The starting design is a 119-residue nanobody modelled against an RNA methyltransferase from the Terrabacteria group, whose sequence here may be a single domain of the enzyme.

Target: MAYDEDLAERVREALAAERDRAEKAMFGGLAVLLGGRMAVAVSGSGGLMVRVDPDEALGLLERPDVGPVVMRDRPTRGWVLVAPAALTDDDELRGWVERGAREARRAAPPARGRRPRGGGQR

Starting nanobody: QVQLQESGGGLVQAGGSLRLSCAASGSISSFSYVGWYRQAPGKEREFVAAIFRTGTLVYRDSVKGRFTISRDNAKNTVYLQMNSLKPEDTAVYYCAAFRSSGFFGTIYWGQGTQVTVSS

Backbone model:
Amino acid sequence: MAYDEDLAERVREALAAERDRAEKAMFGGLAVLLGGRMAVAVSGSGGLMVRVDPDEALGLLERPDVGPVVMRDRPTRGWVLVAPAALTDDDELRGWVERGAREARRAAPPARGRRPRGGGQR
Amino acid sequence: QVQLQESGGGLVQAGGSLRLSCAASGSISSFSYVGWYRQAPGKEREFVAAIFRTGTLVYRDSVKGRFTISRDNAKNTVYLQMNSLKPEDTAVYYCAAFRSSGFFGTIYWGQGTQVTVSS
């Protein structure tokens, strides 16, 4: 199983009102994109990877059940990993998902890459 | 199968020191990081410190300056030197190892070692 299907469904429900939502299945998890940018990802090892303000990432490690996200064997600014224990409450899950959504739409917009190109729809 | 074994916990007076060890059954260089989490009774587990394969160190703010994480690749062991211990540091300390798989990965957990700091 590449990712927690139950958590993925709860994430989809939390993002049901979002426009421009897409999913990308990847080795070891499921990424959810808003406006072409990853907002959150459901990890195959359990838990939720959440895009955050890079300047806040280290401070978020003070929260229970929050740990670093790794890229190229070092901690990655802009992401945290939220363990499943912190996600059992739907309100807490929604709060994390909303943070990821906000950061995906704010921090580094890829909107220039979504210009219409002949075909127009996506 | 990844196995992590913690040792070095115990009872210590406030202001004292302890050194925790985490020995891995496989090579610790196979993990993107090895580190420590802790859980006090009635509380949720929280991140403490990690050493990444690149050598980068990350600490929670409340232990920075008091705790030092290090590794010895030859002994396949990661250490947490805990100085200036406070009653608030009382918890079960878990070794955690993260193995990346592309963008994602897996955290492996040890069984935990009790640290008790008396006032």
């Amino acid at each position: 199983m590449a990712y927690d299907e139950d958590l993925a469904e709860r994430v989809r429900e939390a993002l049901a009102a979002e426009r421009d939502r897409a999913e990308k299945a990847m080795f070891g998890g499921l990424a959810v994109l808003l406006g072409g940018r990853m907002a959150v990802a459901v990890s195959g090892s359990g838990g939720l990877m959440v895009r955050v303000d890079p300047d806040e990432a280290l401070g978020l490690l003070e929260r229970p059940d929050v740990g670093p996200v790794v890229m190229r064997d070092r901690p990655t600014r802009g992401w945290v990993l939220v363990a499943p224990a912190a996600l059992t409450d739907d309100d807490e899950l929604r709060g994390w998902v909303e943070r990821g959504a906000r950061e995906a739409r704010r921090a580094a917009p890829p909107a220039r890459g979504r210009r219409p190109r002949g075909g127009g729809q996506r | 199968q990844v196995q992590l074994q913690e040792s070095g916990g115990g009872l210590v007076q406030a202001g004292g020191s302890l050194r925790l060890s985490c020995a891995a059954s496989g090579s610790i260089s196979s993990f993107s990081y090895v580190g420590w989490y802790r859980q006090a009774p009635g509380k949720e587990r929280e991140f403490v410190a990690a050493i990444f394969r690149t050598g980068t160190l990350v600490y929670r703010d409340s232990v920075k300056g008091r705790f030092t994480i290090s590794r010895d690749n030859a002994k396949n062991t990661v250490y947490l030197q805990m100085n200036s211990l406070k009653p608030e540091d009382t918890a079960v300390y878990y070794c955690a190892a993260f193995r990346s798989s592309g963008f994602f990965g897996t955290i492996y957990w040890g069984q935990g070692t009790q640290v008790t700091v008396s006032s």

Residues are numbered sequentially along each chain, not by an antibody scheme. The binder's CDR1 and CDR2 lie along a target loop running from Pro68 to Pro75. From CDR3, Phe103 and Phe104 reach a largely nonpolar surface around the target's Met26, Met38, Met49 and Trp79, while the framework meets the stretch from target Leu61 to Pro68. Nothing here is measured: the structures are predictions, and every effect on binding is a model's judgment of the interface. Each trial is built on and compared with the best design so far, called the reference.

What follows from Val58Tyr in the binder's CDR2? The substitution is computed to be strongly unfavorable. Valine rests against target Pro75, whereas the tyrosine variant cannot be placed reliably on the target. A large, rigid ring may not fit the available space, and the starting design remains the reference.

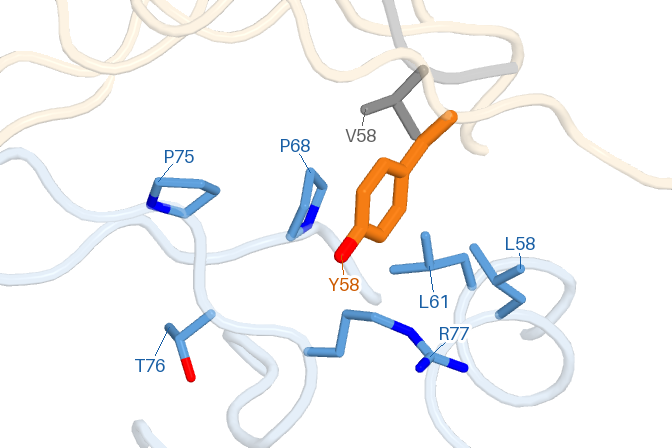
Val58Tyr is shown with the old side chain in gray, the new one in orange and target residues, including Leu61, Pro68 and Pro75, in blue. The close-ups each come from a single predicted structure, whose polar contacts are dashed; the description keeps to bonds found in a majority of the models.

How does the binder fare with Ser32Leu in CDR1 and Thr54Val in CDR2? The modelled interaction gets much weaker. Both original residues touch target Asp73, and Ser32 hydrogen-bonds to it. The variant has no dependable structure, but replacing hydroxyls with hydrocarbon beside a carboxylate is a plausible cost. Neither substitution can be blamed alone.

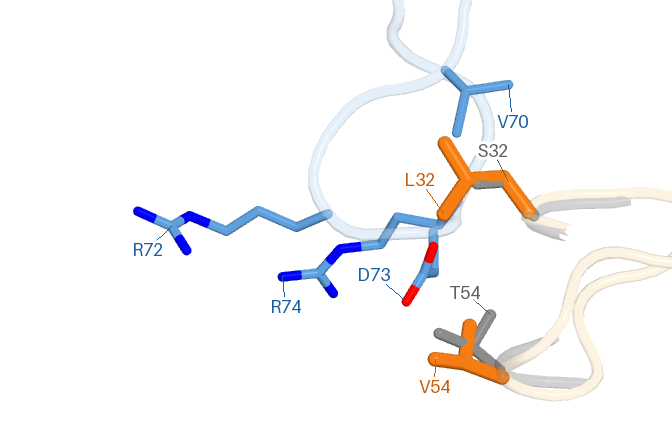
Ser32Leu and Thr54Val are laid onto the reference pose beside target Val70, Asp73 and Arg74.

What happens when Val58Leu in CDR2 accompanies Phe98Tyr in CDR3? The pair is predicted to improve binding. Position 58 trades its contact with target Pro75 for Leu61 and Pro68, a nonpolar patch that the longer leucine may reach more easily. Tyr98 leans on target Val70 just as phenylalanine does. Elsewhere, binder Ser101 picks up target Phe27, and binder Ser32 loses its packing against Asp73. The credit cannot be divided, and both substitutions enter the reference.

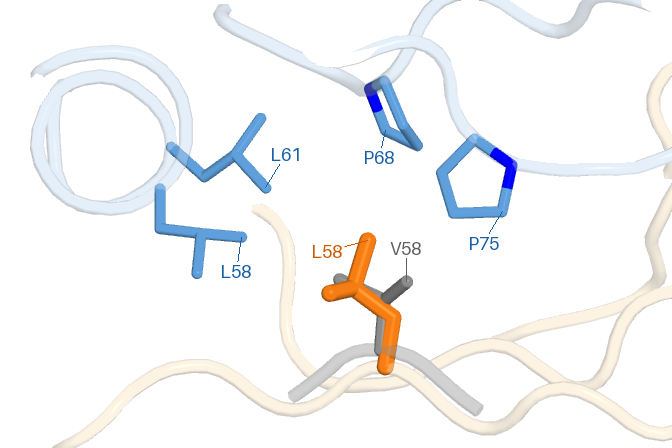
Val58Leu appears among the target's Leu58, Leu61, Pro68 and Pro75.

What does Tyr33Leu do in CDR1? It is predicted to impair binding severely. Tyr33 lies against target Pro68 and Val70, and with leucine the model finds no convincing placement. Aromatic rings stack well on proline, so the site may need a broad, flat face as well as hydrophobicity.

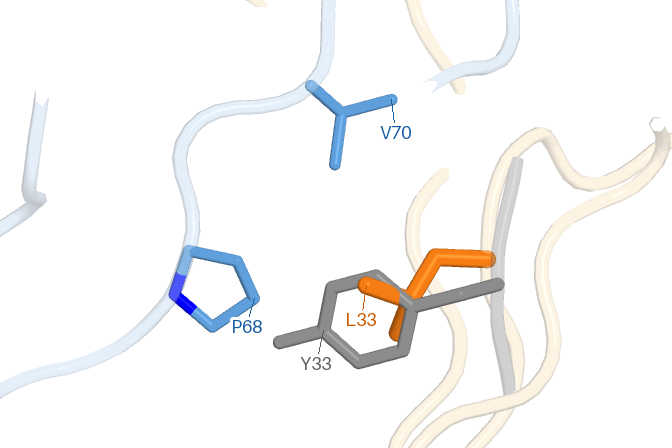
Tyr33Leu is shown with target Pro68 and Val70.

How do Arg53Lys and Leu58Asn, both in CDR2, affect the complex? Together they are computed to be highly unfavorable. In the reference, Arg53 forms a salt bridge with target Asp73, and binder Leu58 covers target Leu61 and Pro68. Lysine keeps the charge but lacks arginine's forked hydrogen-bonding group, while asparagine brings a polar amide to a nonpolar patch. Either could matter, and the variant's geometry is too uncertain to say.

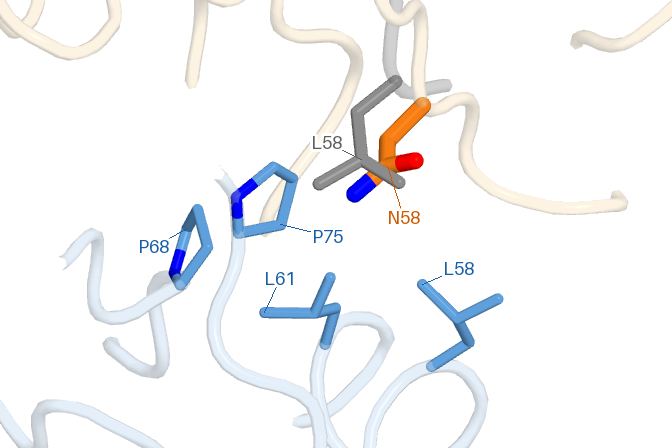
Leu58Asn is drawn near target Leu61, Pro68 and Pro75.

What is the effect of Phe104Ile in CDR3? The modelled interaction becomes far weaker. Isoleucine retains the ring's contacts with target Gly28, Gly29, Ser43 and Met49 but no longer reaches Met26 or Ala41, and binder Ser101 leaves target Phe27. The smaller, branched side chain probably fills this site less completely.

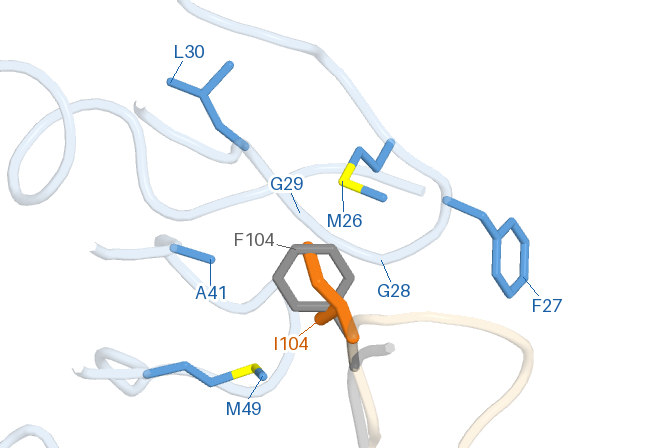
Phe104Ile appears with target Met26, Gly28, Gly29, Ala41 and Met49.

What if CDR3 takes Phe103Ile and Ile107Leu? A large loss of binding is predicted. Phe103 nestles among target Met26, Met38, Met49, Met71 and Trp79, whereas Ile107 only grazes target Leu81. Methionines mold well around aromatic rings, which makes the missing ring the likelier cause. Still, the substitutions are not separated, and no trustworthy arrangement emerges for the variant.

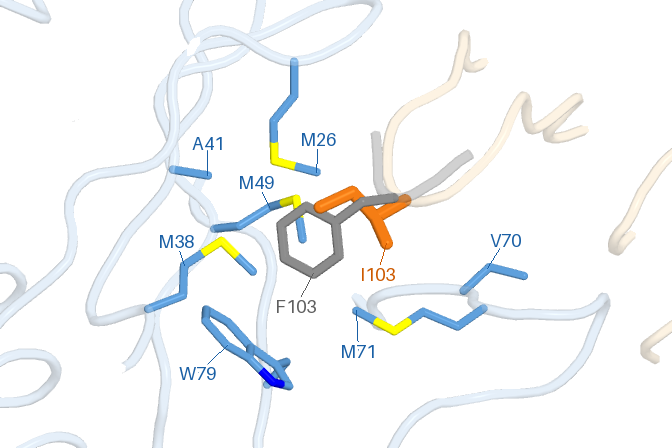
Phe103Ile is shown among target Met26, Met38, Met49, Met71 and Trp79.

How does Arg53His in CDR2 compare with the reference? It is computed to be very unfavorable. Arginine pairs with target Asp73, but the histidine variant settles into no clear binding mode. Histidine is shorter and mostly uncharged at neutral pH, so it probably cannot replace that salt bridge.

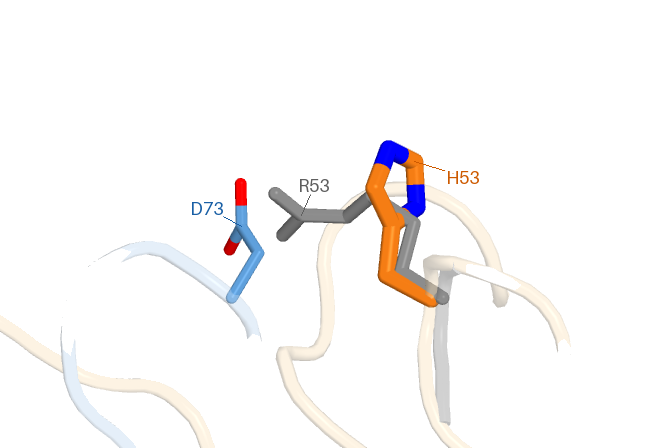
Arg53His is drawn beside target Asp73.

What comes of combining Leu58Phe in CDR2 with Tyr98Gln in CDR3? The modelled interaction weakens sharply. Binder Leu58 normally meets target Leu61 and Pro68, and Tyr98 meets target Val70; the new contacts cannot be assigned with confidence. A poorly fitting ring at 58 would agree with Val58Tyr, although removing the ring at 98 could also be responsible.

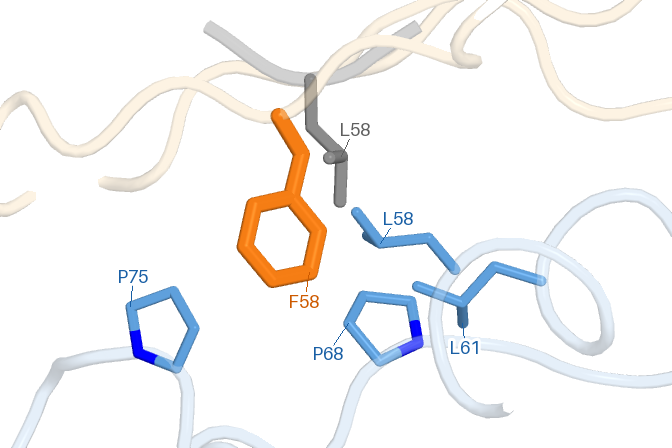
Leu58Phe appears with target Leu61, Pro68 and Pro75.

How does the interface respond to Phe104Thr in CDR3? The substitution is predicted to impair binding greatly. Threonine hydrogen-bonds to the backbone of target Gly28 and still touches Ser43, but gives up Met26, Gly29, Ala41 and Met49. Binder Ser101 and Thr106 lose contacts too, while binder Leu58 and Phe103 gain some. As with isoleucine, lost coverage seems decisive, and the hydrogen bond apparently does not repay it.

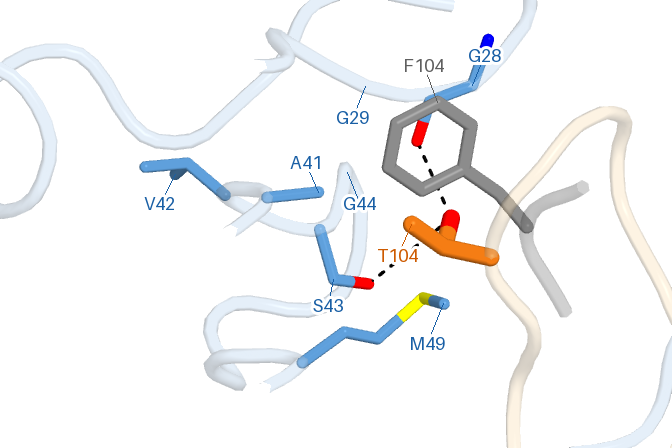
Phe104Thr is shown with target Gly28, Ala41, Ser43 and Met49.

What results from Thr56Asp in CDR2? The modelled interaction gets stronger. Aspartate preserves threonine's contact with target Pro75 and adds a salt bridge to neighboring Arg74, while binder Phe103 gains target Ala41. A complementary charge added without sacrificing that packing is the likely explanation. Asp56 is carried forward in the reference.

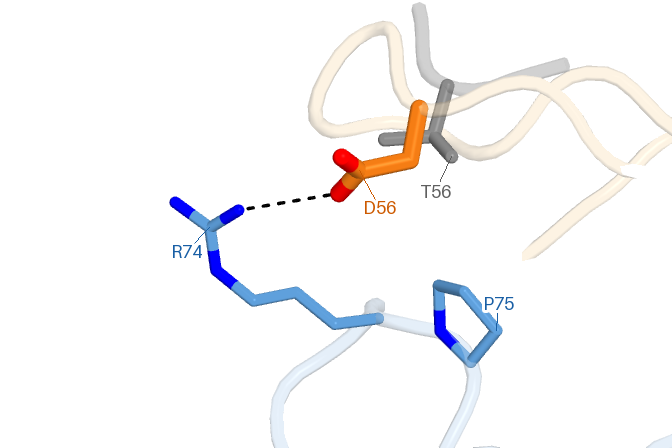
Thr56Asp is drawn next to target Arg74 and Pro75.

Where does Ser32Arg in CDR1 leave the design? Predicted binding falls steeply. In the current reference, Ser32 sits against target Val70 and Asp73 and hydrogen-bonds to the latter. Arginine could in principle pair with that aspartate, yet the model cannot position the variant reliably. There may be room only for a small side chain, which would also fit the trial containing Ser32Leu.

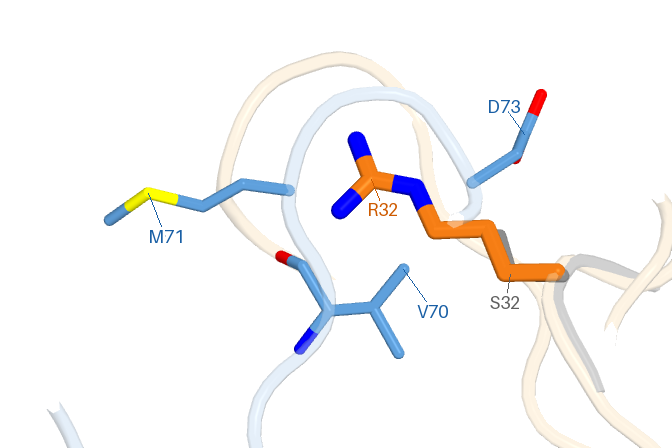
Ser32Arg is laid onto the reference pose near target Val70, Met71 and Asp73.

What do Phe52Glu in CDR2 and Phe104Glu in CDR3 do together? They are computed to be strongly unfavorable. Phe52 spreads across target Pro68, Val70, Arg74 and Pro75, and Phe104 occupies the site lined by target Met26, Ala41 and Met49. No credible complex is obtained with the glutamates. Burying charge against mostly nonpolar surfaces is probably costly, though each position's share is unknown.

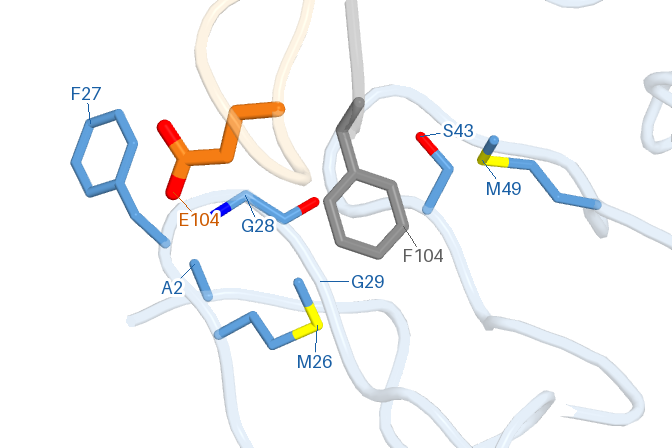
Phe104Glu is overlaid on the reference pose with target Met26, Gly28, Ser43 and Met49.

How does Phe103Trp in CDR3 turn out? It is predicted to impair binding. Tryptophan keeps target Met38 and Met71 and adds Met26, but loses Ala41, Met49 and Trp79. The backbone hydrogen bond from binder Gly105 to target Ser45 also disappears. The larger ring seems to seat differently and disturb the adjoining loop, suggesting that size matters along with aromatic character.

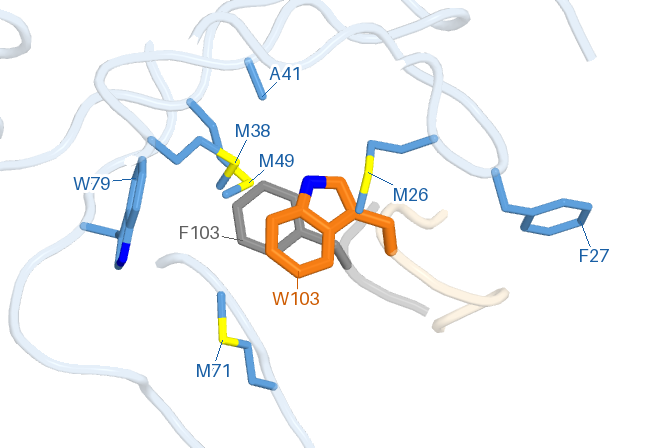
Phe103Trp appears among target Met26, Met38, Met49, Met71 and Trp79.

What changes with Arg53Asn in CDR2? The modelled interaction gets much weaker. Asparagine still touches target Asp73 but cannot form the salt bridge, and binder Glu44 loses contact with target Asp65. Taken with the histidine result, this suggests that Asp73 needs a charged partner here and that mere proximity is insufficient.

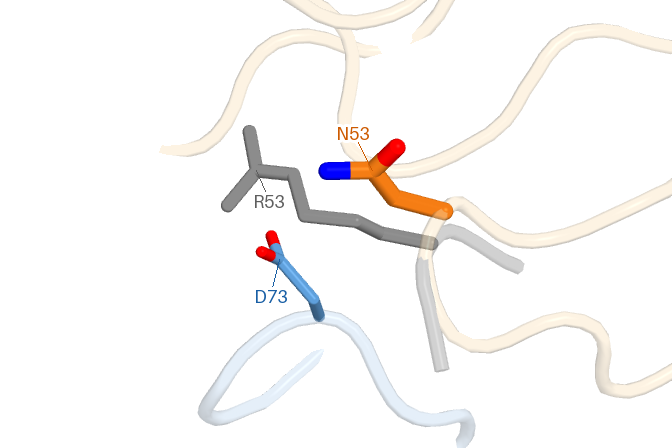
Arg53Asn is shown next to target Asp73.

What is the outcome of Phe52Leu in CDR2 with Phe104Trp in CDR3? The combination is computed to be highly unfavorable. Phe52 spans the target loop from Pro68 to Pro75, and Phe104 lies close against target Gly28 and Gly29. Leucine may cover too little of the first site, or tryptophan may crowd the second. With the variant's placement unresolved, the contacts cannot decide.

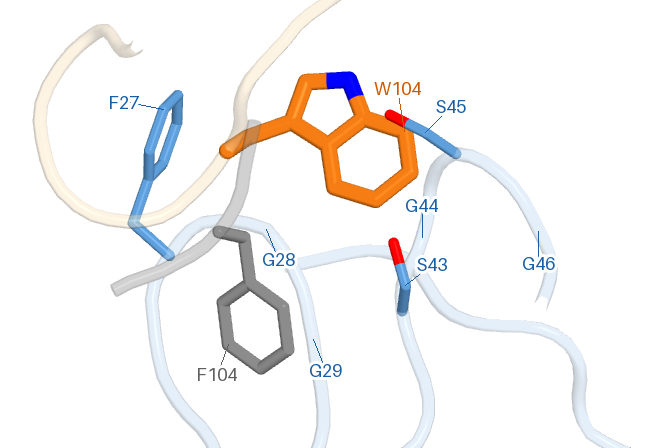
Phe104Trp is laid onto the reference pose beside target Gly28, Gly29, Ser43 and Ser45.

How does the design respond to Thr54Ser in CDR2? The substitution is computed to be favorable. Threonine hydrogen-bonds to the backbone of target Asp73 and presses against Asp73 and Arg74. Serine gives up that packing, keeps the hydrogen bond and adds another directly between its own backbone and that of Asp73, although binder Ser32 loses its bond to the same residue. Removing the methyl group may let the main chains align more closely. Ser54 joins the reference.

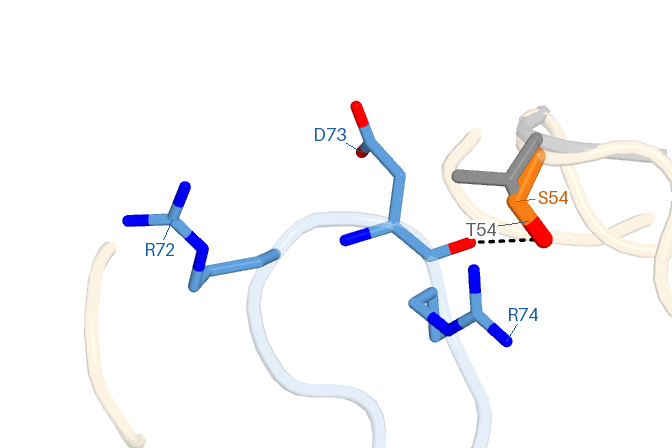
Thr54Ser is drawn with target Arg72, Asp73 and Arg74.

What does Phe52Thr do in CDR2? The modelled interaction gets weaker. Threonine stays against target Pro75 and hydrogen-bonds to the Asp73 backbone, but no longer touches Pro68, Val70 or Arg74. Binder Ser54 also loses its main-chain bond to Asp73, and Asp56 its salt bridge to Arg74. The ring may therefore both cover the loop and hold its neighbors in position.

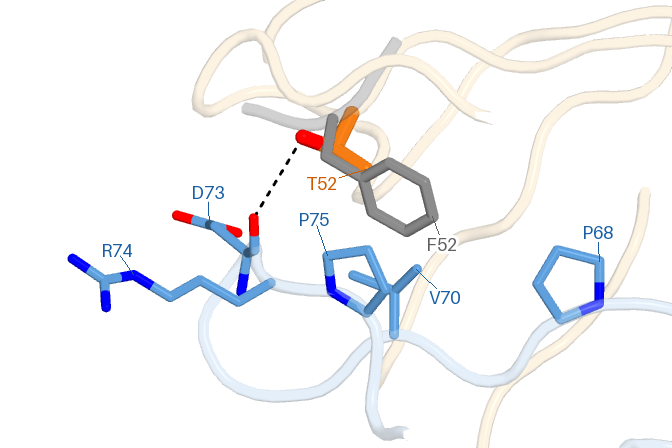
Phe52Thr appears with target Pro68, Val70, Asp73, Arg74 and Pro75.

The best design of the series carries Thr54Ser, Thr56Asp, Val58Leu and Phe98Tyr. It is predicted to bind far better than the starting design, and its interface is modelled with moderate confidence.

Best design: QVQLQESGGGLVQAGGSLRLSCAASGSISSFSYVGWYRQAPGKEREFVAAIFRSGDLLYRDSVKGRFTISRDNAKNTVYLQMNSLKPEDTAVYYCAAYRSSGFFGTIYWGQGTQVTVSS

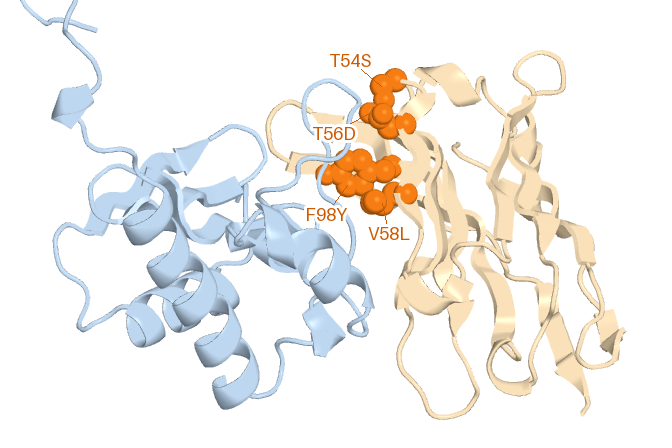
The whole final complex shows the target in pale blue and the binder in pale orange, with side chains that differ from the start as orange spheres.

Against this target, the predictions favor well-fitted aromatic rings on the nonpolar surfaces. Phenylalanine is preferred at binder positions 103 and 104, facing the methionine-rich patch, and Tyr33 and Phe52 suit the target loop around Pro68 and Val70. Leucine at binder position 58 and tyrosine at 98 are favored as a pair. Around target Asp73 and Arg74, the predictions favor complementary charges from Arg53 and Asp56, with small, polar serines at 32 and 54. They argue against shrinking the rings at 33, 52 or 104, enlarging the one at 103, placing a ring at 58, adding bulk at 32, removing the charge at 53, or trading broad nonpolar contact for a lone hydrogen bond.